# Minibinder design against a Streptomyces peptidase inhibitor family I36 protein

The target was the peptidase inhibitor family I36 protein from Streptomyces, possibly a single domain of it.

Target sequence: MNARRKFLSVGAATVAALGATLVTAPDASARSMRGCDFPRVCFYKTQADYDAHRPTAAYKDVTSGFQKLGSRARGSVKAVNTRNDDGAIVTFANKPGTVCVQADSWWHFGSDVVTHIRIVDSPTC

Starting minibinder sequence: QNFDLASMTKRQVQELLDDIWSRLNPAERADPRLREAIQRFKQLPDTAATRAELQRALDDFFQ

A model of the two together, with the target as the first chain:
């Protein structure tokens, strides 16, 4: 298998040339954060999940009402919103009011127990 | 420790804040000054004025 010369001559040169040519990075690369890819709003159940770049849940639909978060999102420690023109409004079990996880941003929940999400067609909600 | 938020893209600012937050020890993370400045910035539109406010808070925290 690894006749190293043949493997490296084509793939590496092509990849290197594409990498150099695309020094400005494709949009998909620029819109990925902590393993969350455009156009998702991702949740991270634990800090270990966030540190490992491993979202535990993701949402992408703009909706007219709030969606209840599933068990892998509810009470998460972090959220990441990779969208460029849509915000994510979230609600909590243990406090009144909402938070907007703005487009292209993240939020640390701390002791807030996040329970619902609504993605809206406004980057600042 | 000299950040120039005004020259950064939105993504660069968000990644910087994530990096800062990740490097804080528990006592620093609990310090309300930096936490509140970051959260306030994230609840406002990203403008020159809100970046300047965040810039001042970062400069003050890291002196």
């Amino acid at each position: 298998m690894n006749a190293r010369r043949k493997f490296l001559s084509v793939g590496a040169a092509t990849v290197a040339a594409l990498g150099a040519t695309l020094v400005t990075a494709p949009d998909a690369s620029a819109r990925s954060m902590r393993g969350c890819d455009f156009p998702r709003v991702c949740f991270y159940k634990t800090q270990a999940d966030y540190d490992a770049h491993r979202p535990t849940a993701a949402y992408k639909d703009v909706t007219s009402g709030f969606q209840k978060l599933g068990s892998r999102a509810r009470g998460s420690v972090k959220a990441v919103n990779t969208r460029n023109d849509d915000g994510a409004i979230v609600t909590f079990a243990n406090k009144p009011g909402t938070v907007c996880v703005q487009a292209d941003s993240w939020w640390h929940f701390g002791s807030d127990v996040v329970t619902h999400i609504r993605i809206v067609d406004s980057p600042t909600c | 420790q000299n950040f120039d938020l005004a020259s950064m893209t939105k993504r660069q600012v968000q990644e910087l804040l994530d990096d800062i937050w990740s490097r804080l020890n528990p006592a620093e993370r609990a310090d309300p000054r930096l936490r509140e400045a970051i959260q306030r910035f994230k609840q406002l539109p990203d403008t020159a004025a809100t970046r300047a406010e965040l810039q001042r808070a970062l400069d003050d925290f890291f002196q």

Binding was never measured, and every structure and outcome described here is a computational prediction.

## Sites on the three binder helices

The first variant substituted D to Y at position 18, in helix 1, and the modelled interaction became much weaker. D18 had formed a salt bridge with target R34 and a hydrogen bond with target Y50, while resting against target M33, Y50 and W106. With tyrosine, the binder could not be placed reliably. A large neutral ring probably suited neither the space nor the nearby positive charge, and the starting design remained the incumbent, the best design so far.

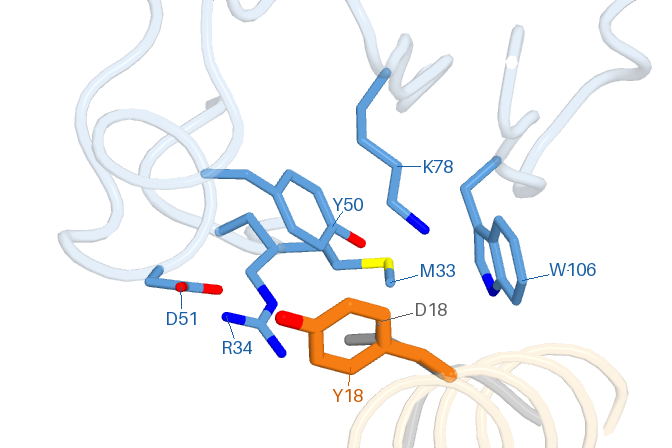
D to Y at position 18, laid onto the earlier pose, with the old side chain gray, the new one orange and target M33, R34, Y50, D51, K78 and W106 blue. The close-ups each come from a single predicted structure, whose polar contacts are dashed; the description keeps to bonds found in a majority of the models.

Substituting F to Y at position 61, in helix 3, strengthened the modelled interaction greatly. Neither residue touched the target consistently, so the contacts did not explain the gain from one added hydroxyl. This variant became the incumbent.

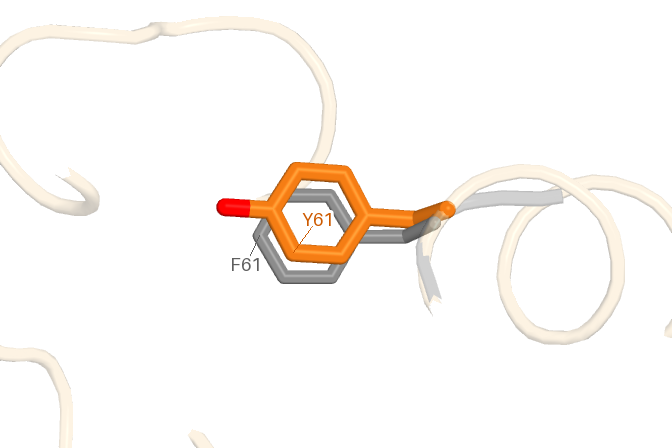
F to Y at position 61, with the old binder laid onto the new pose and no target residue near enough to draw.

K to Y at position 42, in helix 2, left the modelled interaction far weaker. K42 had lain against target W106 and W107 and hydrogen bonded to target S105 and the W106 backbone, while its own backbone bonded to target Q102. The variant had no dependable pose, perhaps because a rigid ring could not fit where a flexible chain had. Lysine was retained.

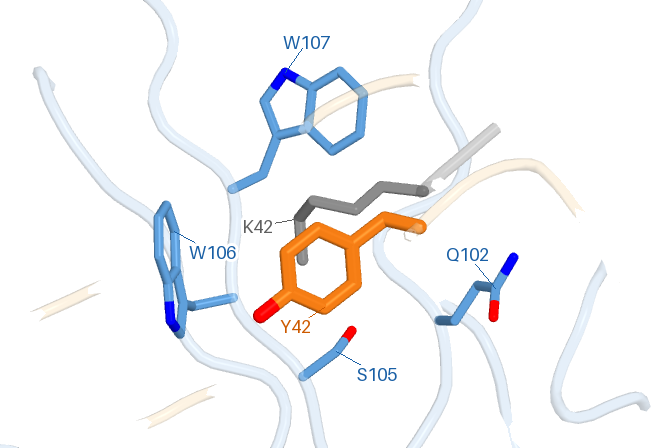
K to Y at position 42, with target Q102, S105, W106 and W107.

## The loops and helix 1

The modelled interaction weakened with L to E at position 44, in the loop after helix 2. The backbone hydrogen bond to target Q102 survived, and binder F62 gained contact with target F7 and L8. These contacts did not account for the loss, though leucine may have supported the loop better than a charged residue could. The substitution was discarded.

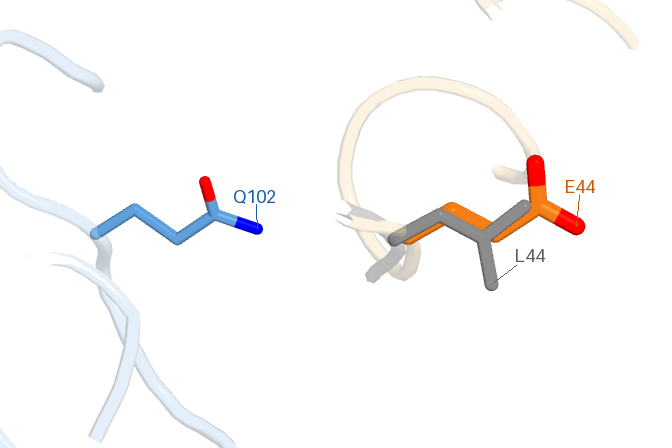
L to E at position 44, with target Q102.

N to D at position 25, in the loop after helix 1, made the modelled interaction stronger. Neither side chain had a persistent partner on the target, so any benefit of the negative charge could not be traced to a contact at this stage. D25 joined Y61 in the incumbent.

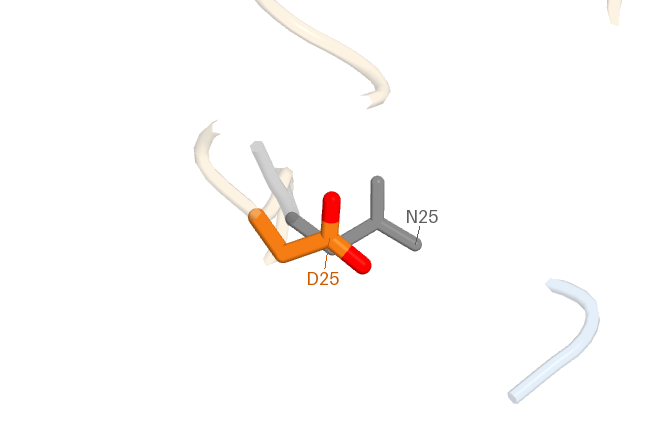
N to D at position 25, with no target residue within drawing range.

The next variant combined Q to Y at position 14 with D to Y at position 18, both in helix 1, and its modelled interaction was much weaker. Q14 had hydrogen bonded to target S105 and, through its backbone, to target W106, while D18 had engaged target R34 and Y50. No reliable pose emerged, and the pair was dropped. Since Y18 alone had already had this effect, the contribution of Y14 remained unknown.

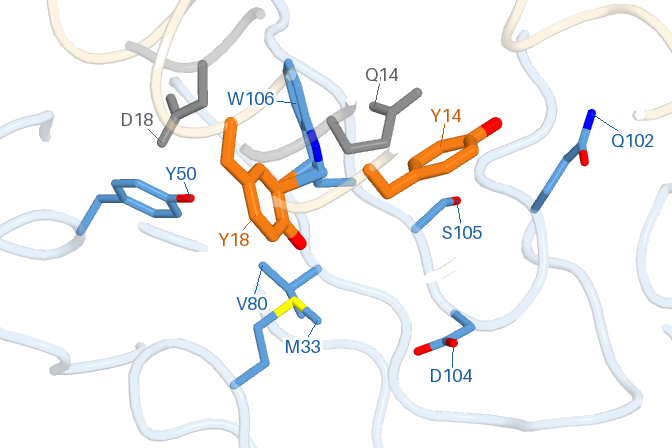
Q to Y at position 14 and D to Y at position 18, with target M33, Y50, V80, Q102, D104, S105 and W106.

A weaker modelled interaction followed R to Q at position 23, at the end of helix 1. The arginine had made no lasting contact, whereas the glutamine touched target V10. Binder R11 also traded a hydrogen bond to the backbone of target R31 for one to target S32. Nothing here clearly explained the decline, and arginine stayed.

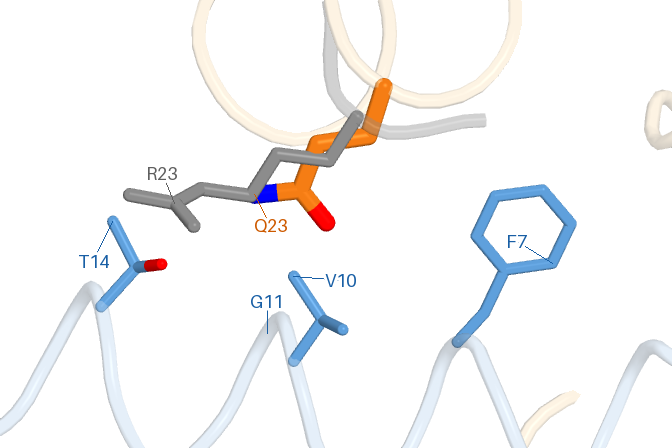
R to Q at position 23, with the old binder laid onto the new pose beside target F7, V10, G11 and T14.

## Around the target strand bearing W106 and W107

With K to L at position 42, the modelled interaction grew stronger. Leucine kept the backbone bond to target Q102 and the contact with both target tryptophans, but gave up lysine's hydrogen bonds. Elsewhere, binder R11 lost its links to target R31 and D104, and binder L17 loosened from target W106. A gain despite these losses suggested that the tryptophans preferred a compact hydrophobic neighbour to either a charged amine or a bulky ring. L42 entered the incumbent.

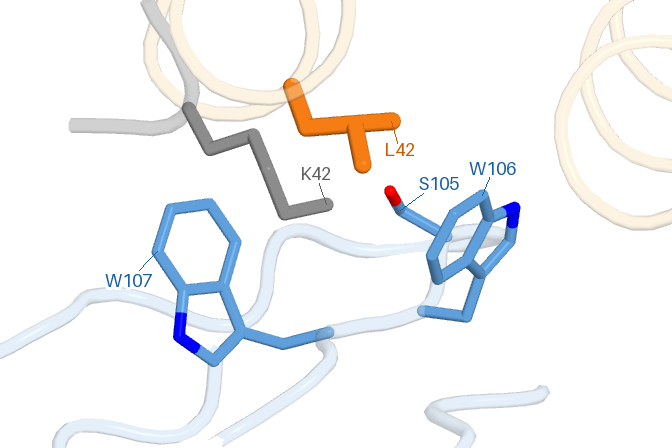
K to L at position 42, with target S105, W106 and W107.

K to R at position 10, in helix 1, together with P to R at position 45, in the loop after helix 2, strengthened the modelled interaction. R10 kept lysine's contacts with target A103 and D104 and added a hydrogen bond to the D104 backbone. Whereas P45 had only grazed target Q102, R45 reached target T124 and hydrogen bonded to it. Binder R11 regained its salt bridge with target D104, and binder R23 met target T14. Arginine's reach and multiple hydrogen bond donors could have helped at either site, but neither substitution was tested alone. Both were adopted.

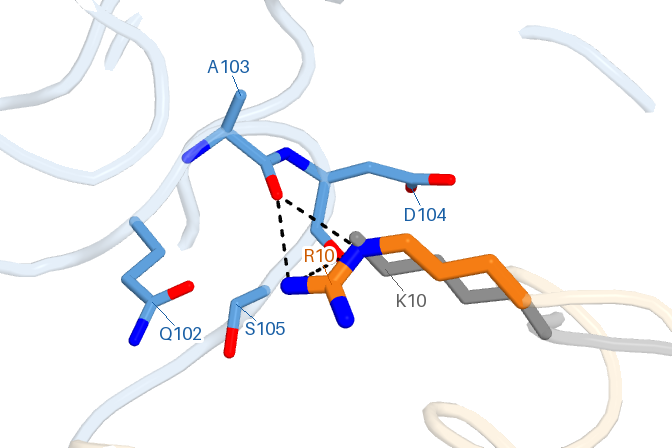
K to R at position 10, with target Q102, A103, D104 and S105.

L to I at position 17, in helix 1, left the modelled interaction essentially unchanged. Isoleucine sat against target W106, which leucine had only brushed. Either hydrophobic isomer apparently sufficed, and the incumbent kept leucine.

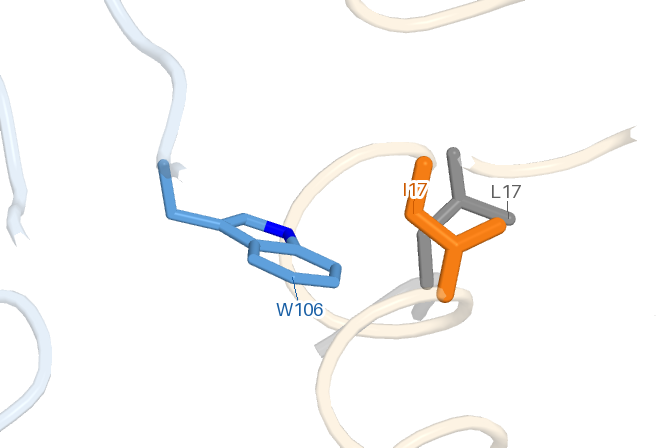
L to I at position 17, with target W106.

The substitution of L to Y at position 44 weakened the modelled interaction sharply and was rejected. The backbone bond to target Q102 again persisted, but binder Q39 lost its hydrogen bond to the backbone of target H108, and binder Y61 lost a contact it had by then acquired with target F7. As with glutamate, the cost may have been indirect, with leucine helping to hold the binder's shape.

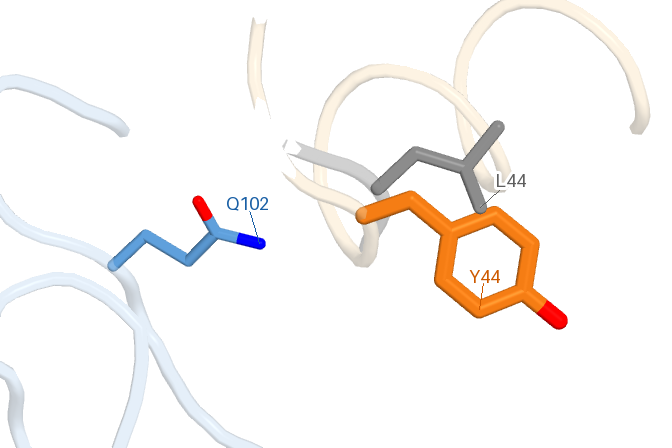
L to Y at position 44, with target Q102.

## Helix 3 and the tryptophan face of helix 2

D to I at position 60, in helix 3, made no appreciable difference to the modelled interaction. Neither residue engaged the target steadily, which probably explained the tolerance of so large a chemical change. Binder R23 exchanged its contact with target T14 for a backbone bond to target K6, and binder Y61 left target F7. The incumbent stood.

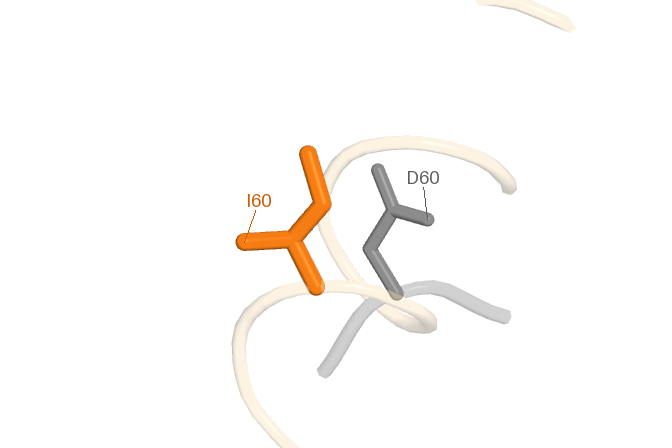
D to I at position 60, with no target residue close enough to show.

Reverting Y to F at position 61 gave a much weaker modelled interaction. Both rings lay against target F7, so the local contact did not explain the difference. Farther away, binder R10 and Q14 lost close contact with target D104, and binder R11 approached the like charge of target R31, although binder E28 gained a salt bridge with target K6. The hydroxyl may have influenced how the whole binder sat. Tyrosine, favored in both directions of the exchange, was kept.

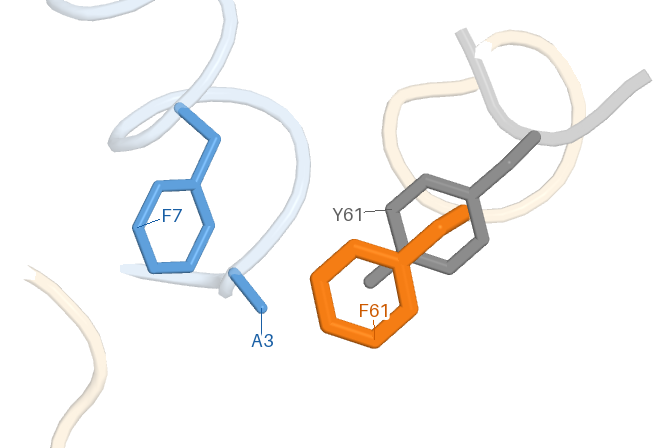
Y to F at position 61, with target A3 and F7.

When L to K at position 42 was paired with F to L at position 62, in helix 3, the modelled interaction weakened greatly. Lysine recovered its hydrogen bonds to target S105 and W106, and L62 touched target F7 as F62 had. However, binder R10 lost its bond to the backbone of target D104, and binder Q14 drew away from target D104 and W106. This variant could not apportion the loss between the substitutions, and neither was kept.

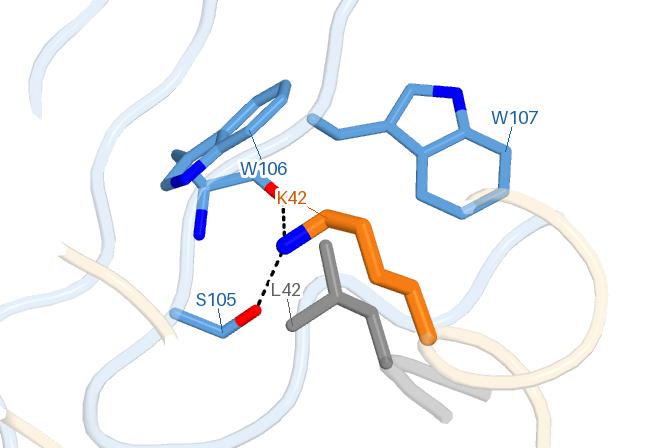
L to K at position 42, from the double variant, with target S105, W106 and W107.

On its own, L to K at position 42 also made the modelled interaction far weaker. Lysine's hydrogen bonds returned, and binder R11 and L17 gained contact with target R31 and W106, respectively. Yet binder Q14 again loosened, and R11 lost its salt bridge with target D104. Lysine was thus sufficient for a large loss, plausibly because its hydrogen bonds did not repay the cost of sheltering a charge from water. Leucine remained.

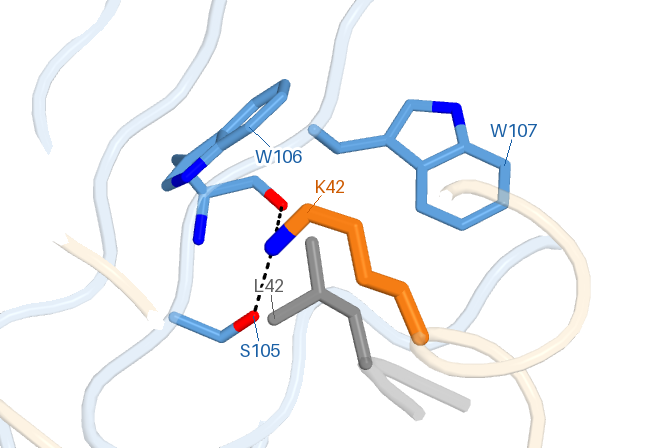
L to K at position 42 alone, with target S105, W106 and W107.

## The middle of helix 1

D to Q at position 18, combined with I to T at position 38 in helix 2, produced a much weaker modelled interaction. The variant could not be positioned with confidence and was set aside. Glutamine removed the charge that had paired with target R34, while threonine put a smaller, polar group where I38 had lain against target W106. Either could have been responsible, although the result agreed with a need for aspartate at 18.

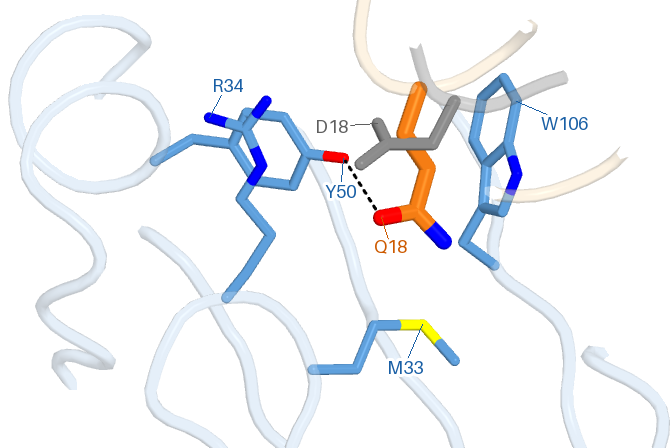
D to Q at position 18, with target M33, R34, Y50 and W106.

After E to G at position 15, the modelled interaction was about as strong as before. The glutamate's contact with target L22 vanished and the pose shifted, separating binder F3, R23 and L24 from target V15, T14 and F7, respectively. These contacts with the target's N-terminal region therefore seemed individually to matter little. The incumbent was not replaced.

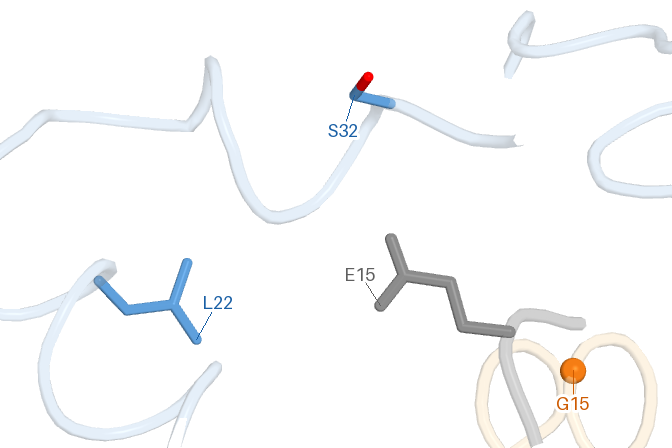
E to G at position 15, with target L22 and S32.

## What the target asks of a binder

The best design overall carried K to R at position 10, N to D at 25, K to L at 42, P to R at 45 and F to Y at 61. Its modelled interaction was far stronger than that of the starting design, and its interface was predicted with confidence.

Final sequence: QNFDLASMTRRQVQELLDDIWSRLDPAERADPRLREAIQRFLQLRDTAATRAELQRALDDYFQ

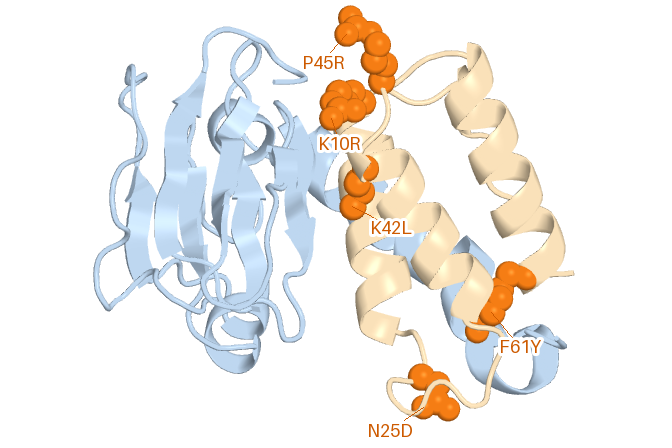
The final complex, with the target pale blue, the binder pale orange and side chains that differ from the start as orange spheres.

The predictions favored a binder that surrounded target W106 and W107 with hydrophobic side chains. Leucine at binder position 42 was the best supported of these, accompanied by W21 and I38. Around them lay polar contacts: binder D18 with target R34 and Y50, binder Q14 with target S105, binder R11 with target D104, and the binder backbone at 42 to 44 with target Q102.

The predictions also favored leucine at 44, tyrosine at 61, arginine at 23, arginines at 10 and 45 as a pair, and aspartate at 25, which formed a salt bridge with target K6 in the final model. Positions 15, 17 and 60 tolerated the single alternative tried at each. The changes to avoid, on this computed evidence, were loss of aspartate at 18, lysine or tyrosine at 42, glutamate or tyrosine at 44, glutamine at 23 and phenylalanine at 61.